Researcher: The target is the DNA mimic protein DMP19 C-terminal domain-containing protein from an unclassified Bacillus.

Target sequence: MKNKAKRNDAPNRDEIWNTVLATLTITEDLEDNPTLRESSILFYYYAELESGGHEAWLNWLSEDIAQAGIDNYLNELTDILKKIGADSYAEILYTYGKDMWELHLALENSGKGEKRFYEIIHKADAAYYKLDGNLQLLIEDYFVENYSQLVGEN

Starting minibinder: DEDEEEEEEVKEMIEIANELIEEVEEEVEKSDDEEEIEELEQLIMVLQGFLFFLYVILARIKRKMKRQ

Every structure and binding effect we discuss is a computed prediction, not a measurement.

The first mutant changes the binder's A to L at position 59 and R to K at position 67. A59 rests on target Y44, while R67 pairs with target E63 and hydrogen-bonds to the target's W60 backbone. Is it predicted to bind more strongly?

Modeller: No, it appears comparable. L59 also reaches target T25 and F43, while K67 keeps the salt bridge but loses the hydrogen bond. These effects may cancel. The starting design remains our template, the best so far.

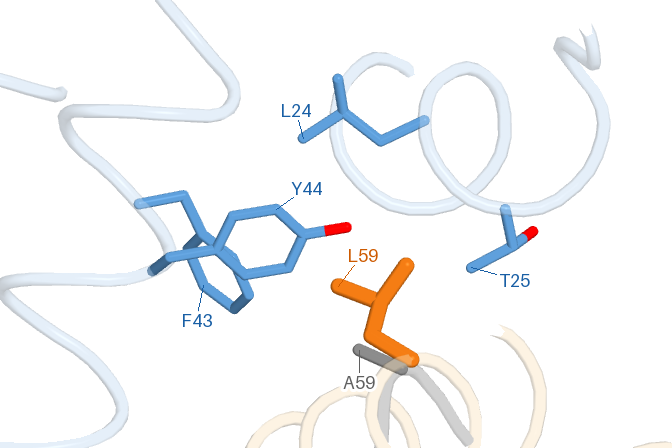
A to L at position 59 near target T25, F43 and Y44, with the old side chain gray, the new one orange and target residues blue. The close-ups each come from a single predicted structure, whose polar contacts are dashed; the description keeps to bonds found in a majority of the models.

Researcher: Would you expect F to V at position 52, with A to Y at position 59, to destabilise the complex? F52 lies against target W17, F43, Y46 and A47, and A59 against Y44.

Modeller: Yes, it is likely much destabilised, and no reliable binding arrangement emerges. Tyrosine may be too bulky or valine too small.

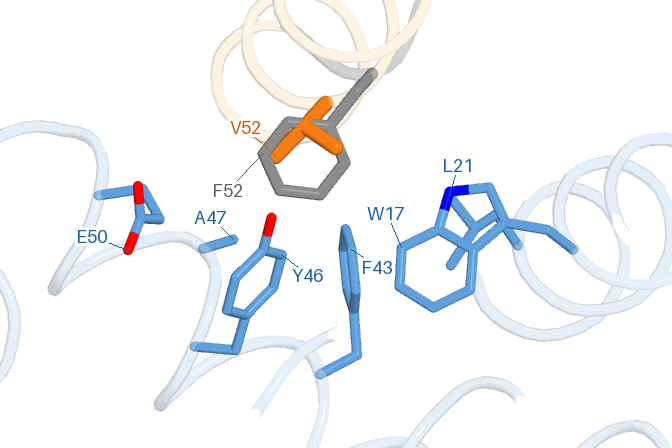
F to V at position 52, with target W17, F43, Y46 and A47.

Researcher: Might F to I at position 52 and A to M at position 59, replacing those same residues, be expected to bind more poorly?

Modeller: Yes, poorer binding is expected. M59 adds target F43, but I52 keeps only W17 and Y46, and binder Q48 and R63 lose hydrogen bonds. The pair may seat the helix less well.

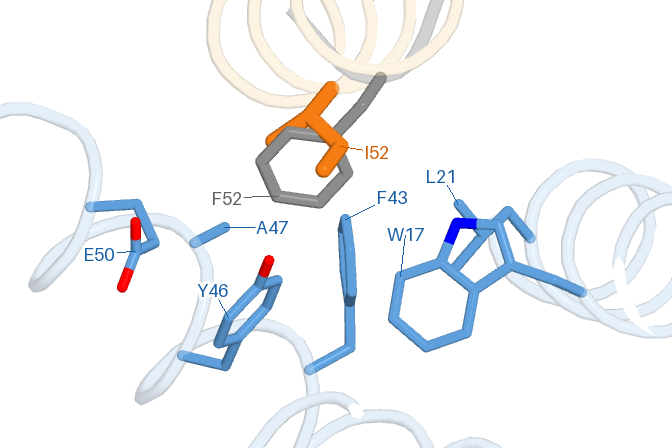
F to I at position 52, with target W17, F43, Y46 and A47.

Researcher: Binder L58 touches target T25. Does L to Y at position 58 improve predicted affinity?

Modeller: No, predicted affinity drops. Tyrosine still meets T25, but binder K62 no longer does. Perhaps the rigid ring crowds this spot.

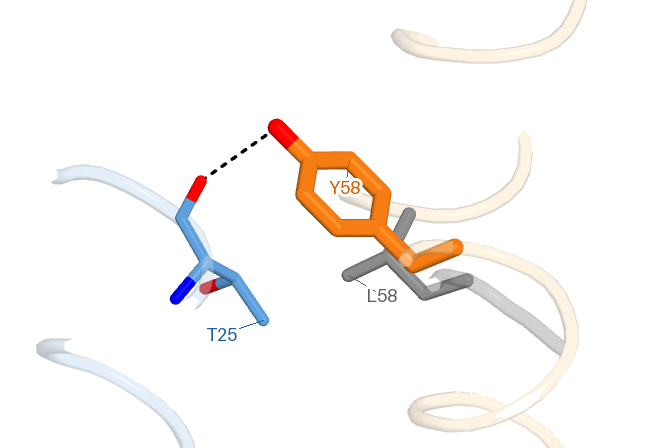
L to Y at position 58, beside target T25.

Researcher: Would L to M at that same position 58, plus E to P at position 26, hurt the binder's grip? E26 has no lasting target contact.

Modeller: No, predicted binding holds steady. P26 has none either, and M58 retains target T25. Flexible methionine seems an adequate stand-in for leucine.

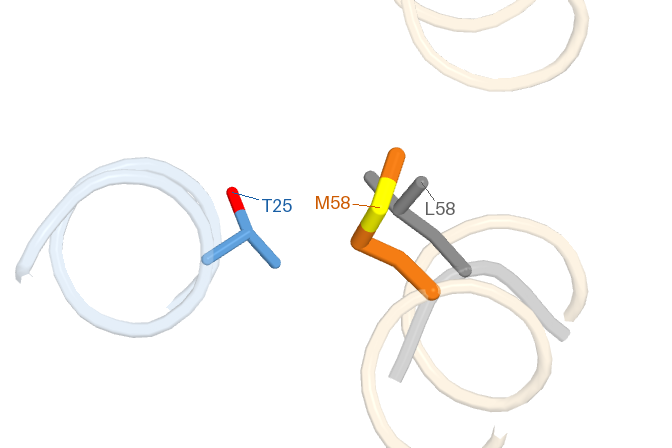
L to M at position 58, beside target T25.

Researcher: Binder L51 sits against target N18, and Y55 against L21 and A22. Would L to D at position 51, with Y to F at position 55, make a stronger or weaker candidate?

Modeller: Much weaker, the prediction suggests, with no convincing placement on the target. Burying aspartate's charge could be costly, though this mutant cannot separate the substitutions.

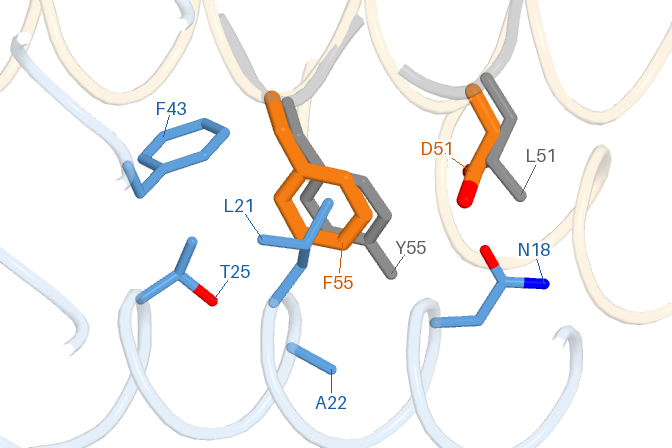
L to D at position 51 and Y to F at position 55, with target N18, L21 and A22.

Researcher: Take F to V at position 52 with V to A at position 56. F52 occupies the target's aromatic patch, and V56 touches its A47. Is binding predicted to strengthen?

Modeller: No, it appears comparable. V52 retains target F43, Y46 and A47, while A56 only grazes A47 and E48. Binder Q48 and L51 also lose contacts, so the contacts don't explain the tolerance. It does cast suspicion on Y59 in the earlier valine mutant.

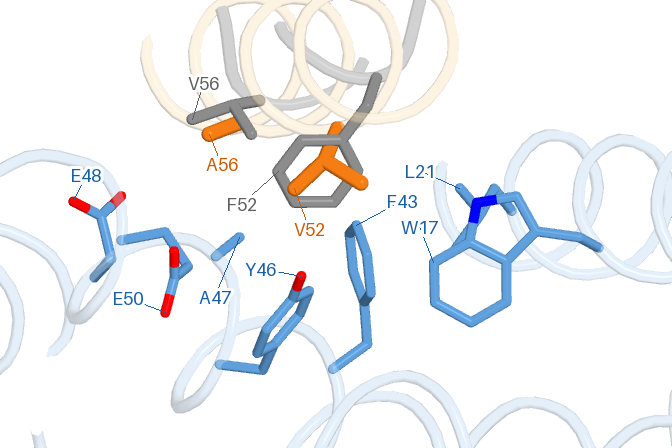
F to V at position 52 and V to A at position 56, with target F43, Y46, A47 and E48.

Researcher: Would you expect L to H at position 51 and F to M at position 52 to destabilise the complex? The originals cover target N18 and that aromatic patch.

Modeller: Yes, it is likely severely destabilised, with no dependable binding geometry. Both polar replacements at 51 accompany large losses, hinting that it needs a hydrophobic residue, but neither comes alone.

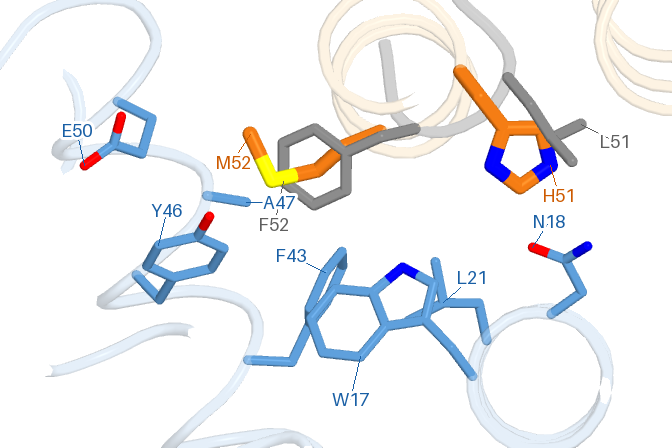
L to H at position 51 and F to M at position 52, with target W17, N18, F43 and Y46.

Researcher: Binder R60 forms a salt bridge with target E48 and leans on target W60. Might R to I at position 60 bind more poorly?

Modeller: Yes, far poorer binding is expected, and the model cannot place it confidently. Isoleucine presumably leaves the E48 carboxylate without a polar partner.

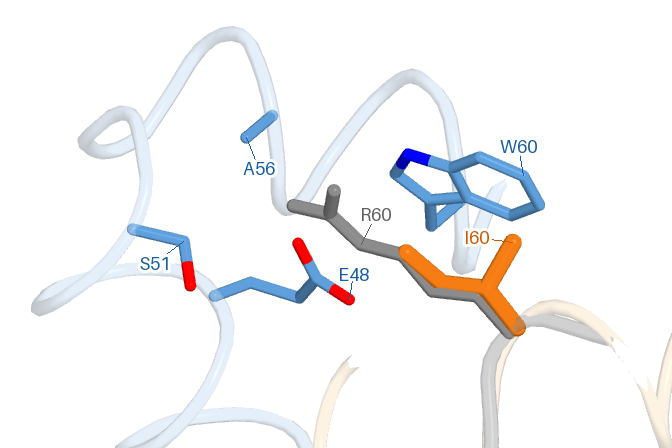
R to I at position 60, overlaid on the template's pose, with target E48 and W60.

Researcher: Does R to H at position 60, replacing that same arginine, improve predicted affinity?

Modeller: Yes, predicted affinity improves. Histidine both touches and hydrogen-bonds to target E48 and W60, and binder R63 and K64 now nestle against W60 too. A compact polar ring seems to suit the site. This becomes the template.

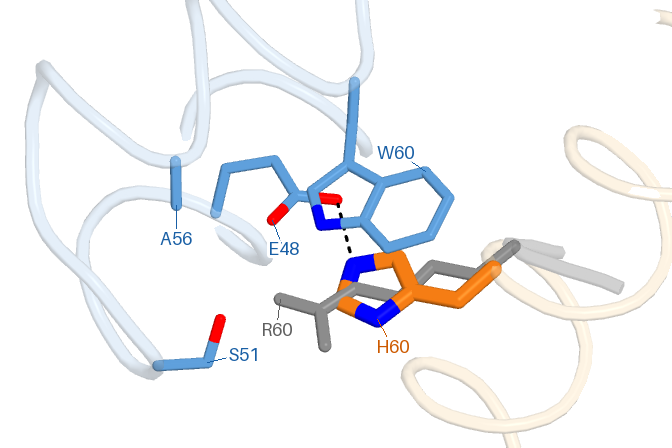
R to H at position 60, with target E48, S51 and W60.

Researcher: Binder E29 only brushes target R7. Would E to D at position 29 hurt the grip?

Modeller: No, it should hold steady in the prediction. Aspartate keeps the charge and the faint contact, so probably little is at stake. We keep E29.

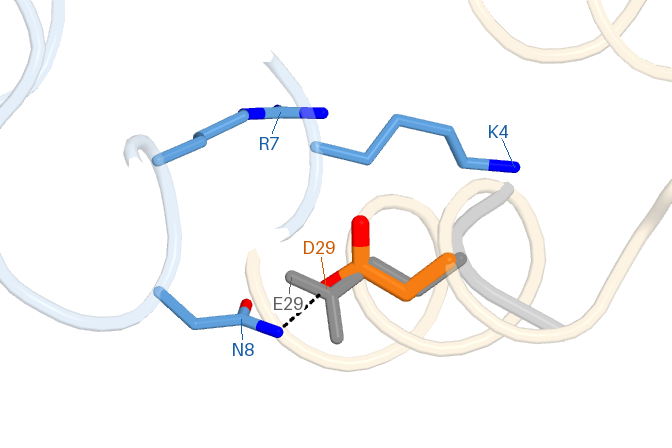
E to D at position 29, near target K4, R7 and N8.

Researcher: Would A to P at position 59, where alanine meets target Y44, make a stronger or weaker candidate?

Modeller: Far weaker, by prediction. Proline still touches Y44, but binder Q48, L51 and F52 lose contact with target D14, N18 and W17, respectively. Lacking a backbone NH, proline probably distorts the helix.

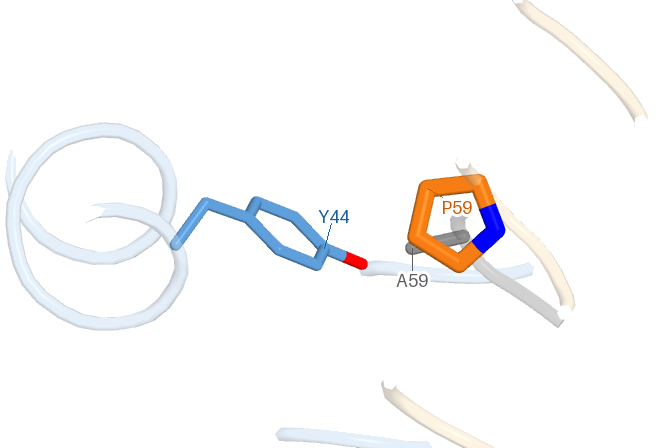
A to P at position 59, beside target Y44.

Researcher: Binder R63 pairs with target D64, touches target W60 and hydrogen-bonds to its backbone. Is R to Q at position 63 predicted to bind more strongly?

Modeller: No, it appears to bind more weakly. Glutamine keeps only the packing on W60. Binder K66 picks up D64, but apparently cannot compensate.

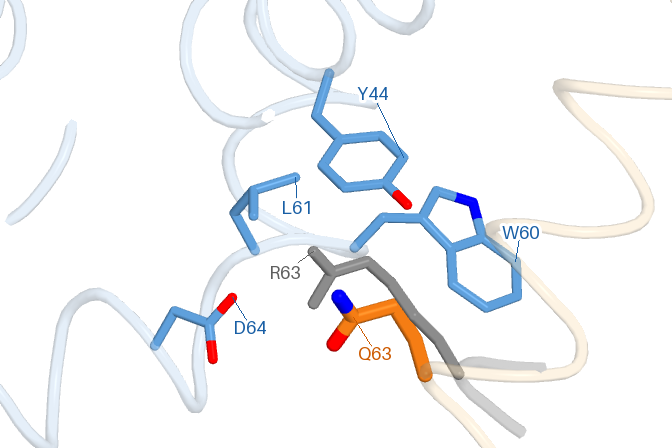
R to Q at position 63, with target W60 and D64.

Researcher: In this template, E26 forms a salt bridge with target K6, and H60 bonds to target E48 and W60. Would you expect E to D at position 26 and H to I at position 60 to destabilise the complex?

Modeller: Yes, likely a great deal, and no credible bound structure results. Isoleucine is the main suspect, given its earlier effect alone.

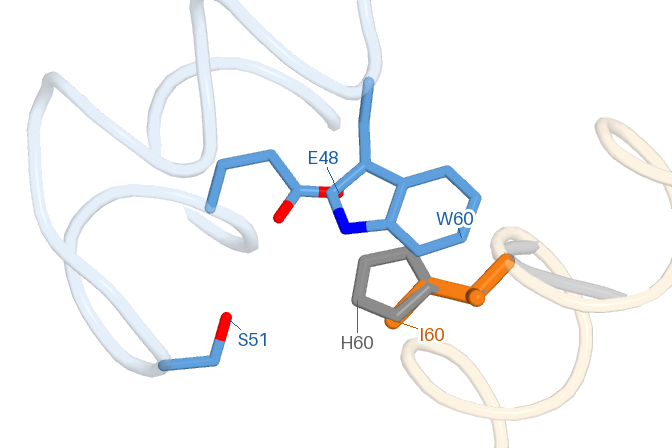
H to I at position 60, overlaid on the template's pose, with target E48 and W60.

Researcher: Might H to F at position 60, swapping that hydrogen-bonding ring for another aromatic, bind more poorly?

Modeller: Yes, much poorer binding is expected. Phenylalanine touches target E48 and W60 but hydrogen-bonds to neither, and binder R63 and K64 stop packing against W60. The site seems to need polar groups.

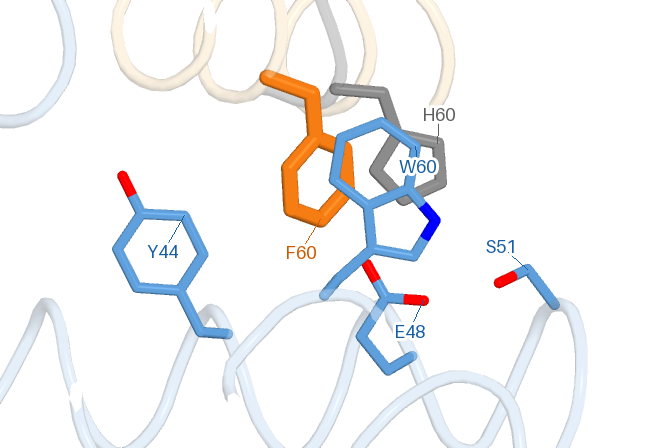
H to F at position 60, with target E48 and W60.

Researcher: Binder F52 now reaches target E50 as well as the aromatic patch, and K62 touches target T25. Do F to W at position 52 and K to N at position 62 improve predicted affinity?

Modeller: No, predicted affinity drops sharply, with no trustworthy docking. Tryptophan may overfill the patch, though asparagine could share the blame.

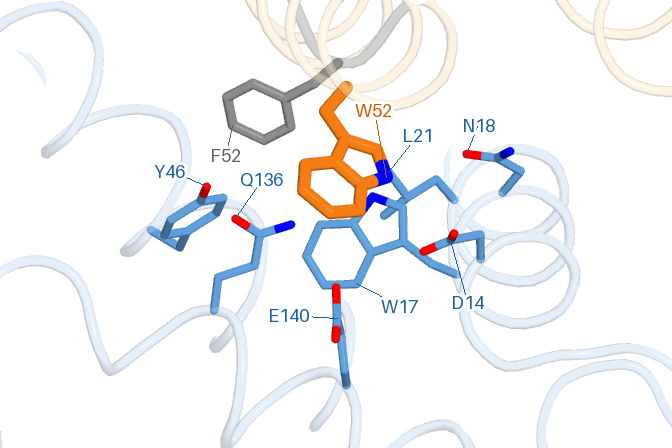
F to W at position 52, with target W17, L21 and Y46.

Researcher: Binder E25 sits near the like-charged target E15, and A59 on target Y44. Would E to Y at position 25 with A to I at position 59 hurt the grip?

Modeller: No, it is predicted to improve it. Y25 lies against target N12 and D14 and hydrogen-bonds to D14, while I59 keeps Y44. Relieved repulsion and added packing may both help, though neither substitution is isolated. Both enter the template.

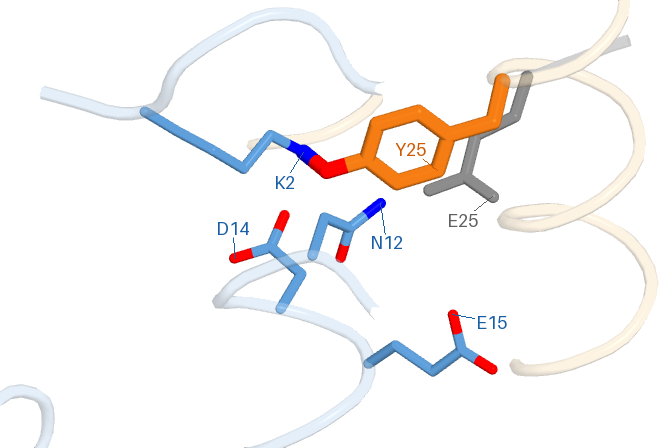
E to Y at position 25, with target N12, D14 and E15.

Researcher: On this template, where R63 still holds target W60 and D64, would R to Q at position 63 make a stronger or weaker candidate?

Modeller: Weaker again, the model suggests. The salt bridge and backbone hydrogen bond vanish, as does binder R67's pairing with target E63. Arginine's charge and reach probably matter along this acidic edge.

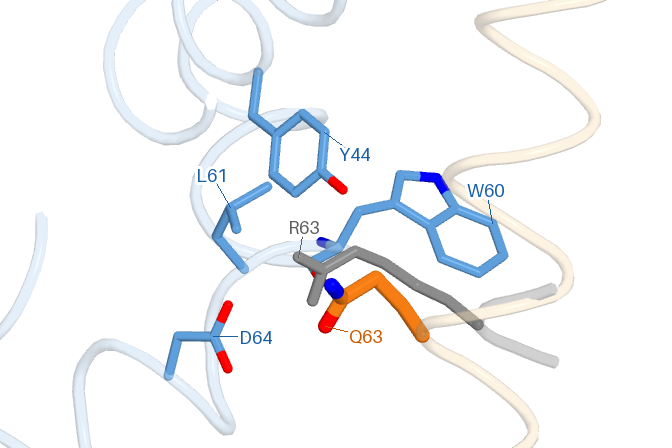
R to Q at position 63, with target W60, L61 and D64.

Researcher: Binder Y55 covers target L21, A22 and T25. Is Y to F at position 55 predicted to bind more strongly?

Modeller: No, it appears comparable, so the template stands. Phenylalanine loses T25 but keeps L21 and A22. The hydroxyl seems dispensable, which points to D51 as the trouble in the earlier paired mutant.

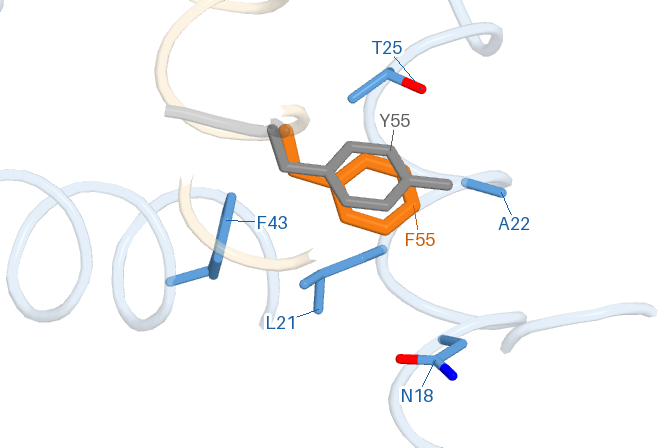
Y to F at position 55, with target L21, A22 and T25.

Researcher: Which design is best overall?

Modeller: The template carrying Y25, I59 and H60, which is predicted to bind far better than the start, with a confidently modelled interface.

Final sequence: DEDEEEEEEVKEMIEIANELIEEVYEEVEKSDDEEEIEELEQLIMVLQGFLFFLYVILIHIKRKMKRQ

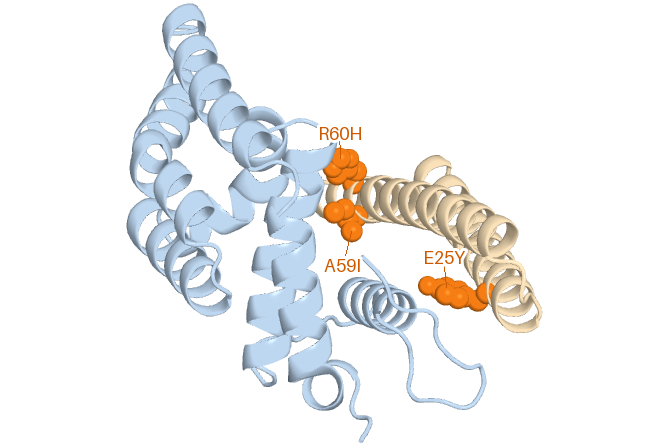
The final complex, with the target pale blue, the binder pale orange and side chains that differ from the start as orange spheres.

Researcher: What does this target want from a binder?

Modeller: The predictions favor a hydrophobic face on the binder's second helix: leucine at 51, phenylalanine at 52 against the target's aromatic patch, tyrosine or phenylalanine at 55, and leucine or methionine at 58. Position 59 accepts alanine, leucine or isoleucine. Beside that face, they favor histidine at 60, hydrogen-bonding to target E48 and W60, and arginine at 63, pairing with target D64. Tyrosine at 25 looks useful near the target's acidic D14 and E15, though it appears only alongside I59.

They disfavor nonpolar residues at 60, glutamine at 63, proline at 59 and tyrosine at 58. With less certainty, since the evidence comes from paired substitutions, they also argue against polar residues at 51, tryptophan at 52 and tyrosine at 59.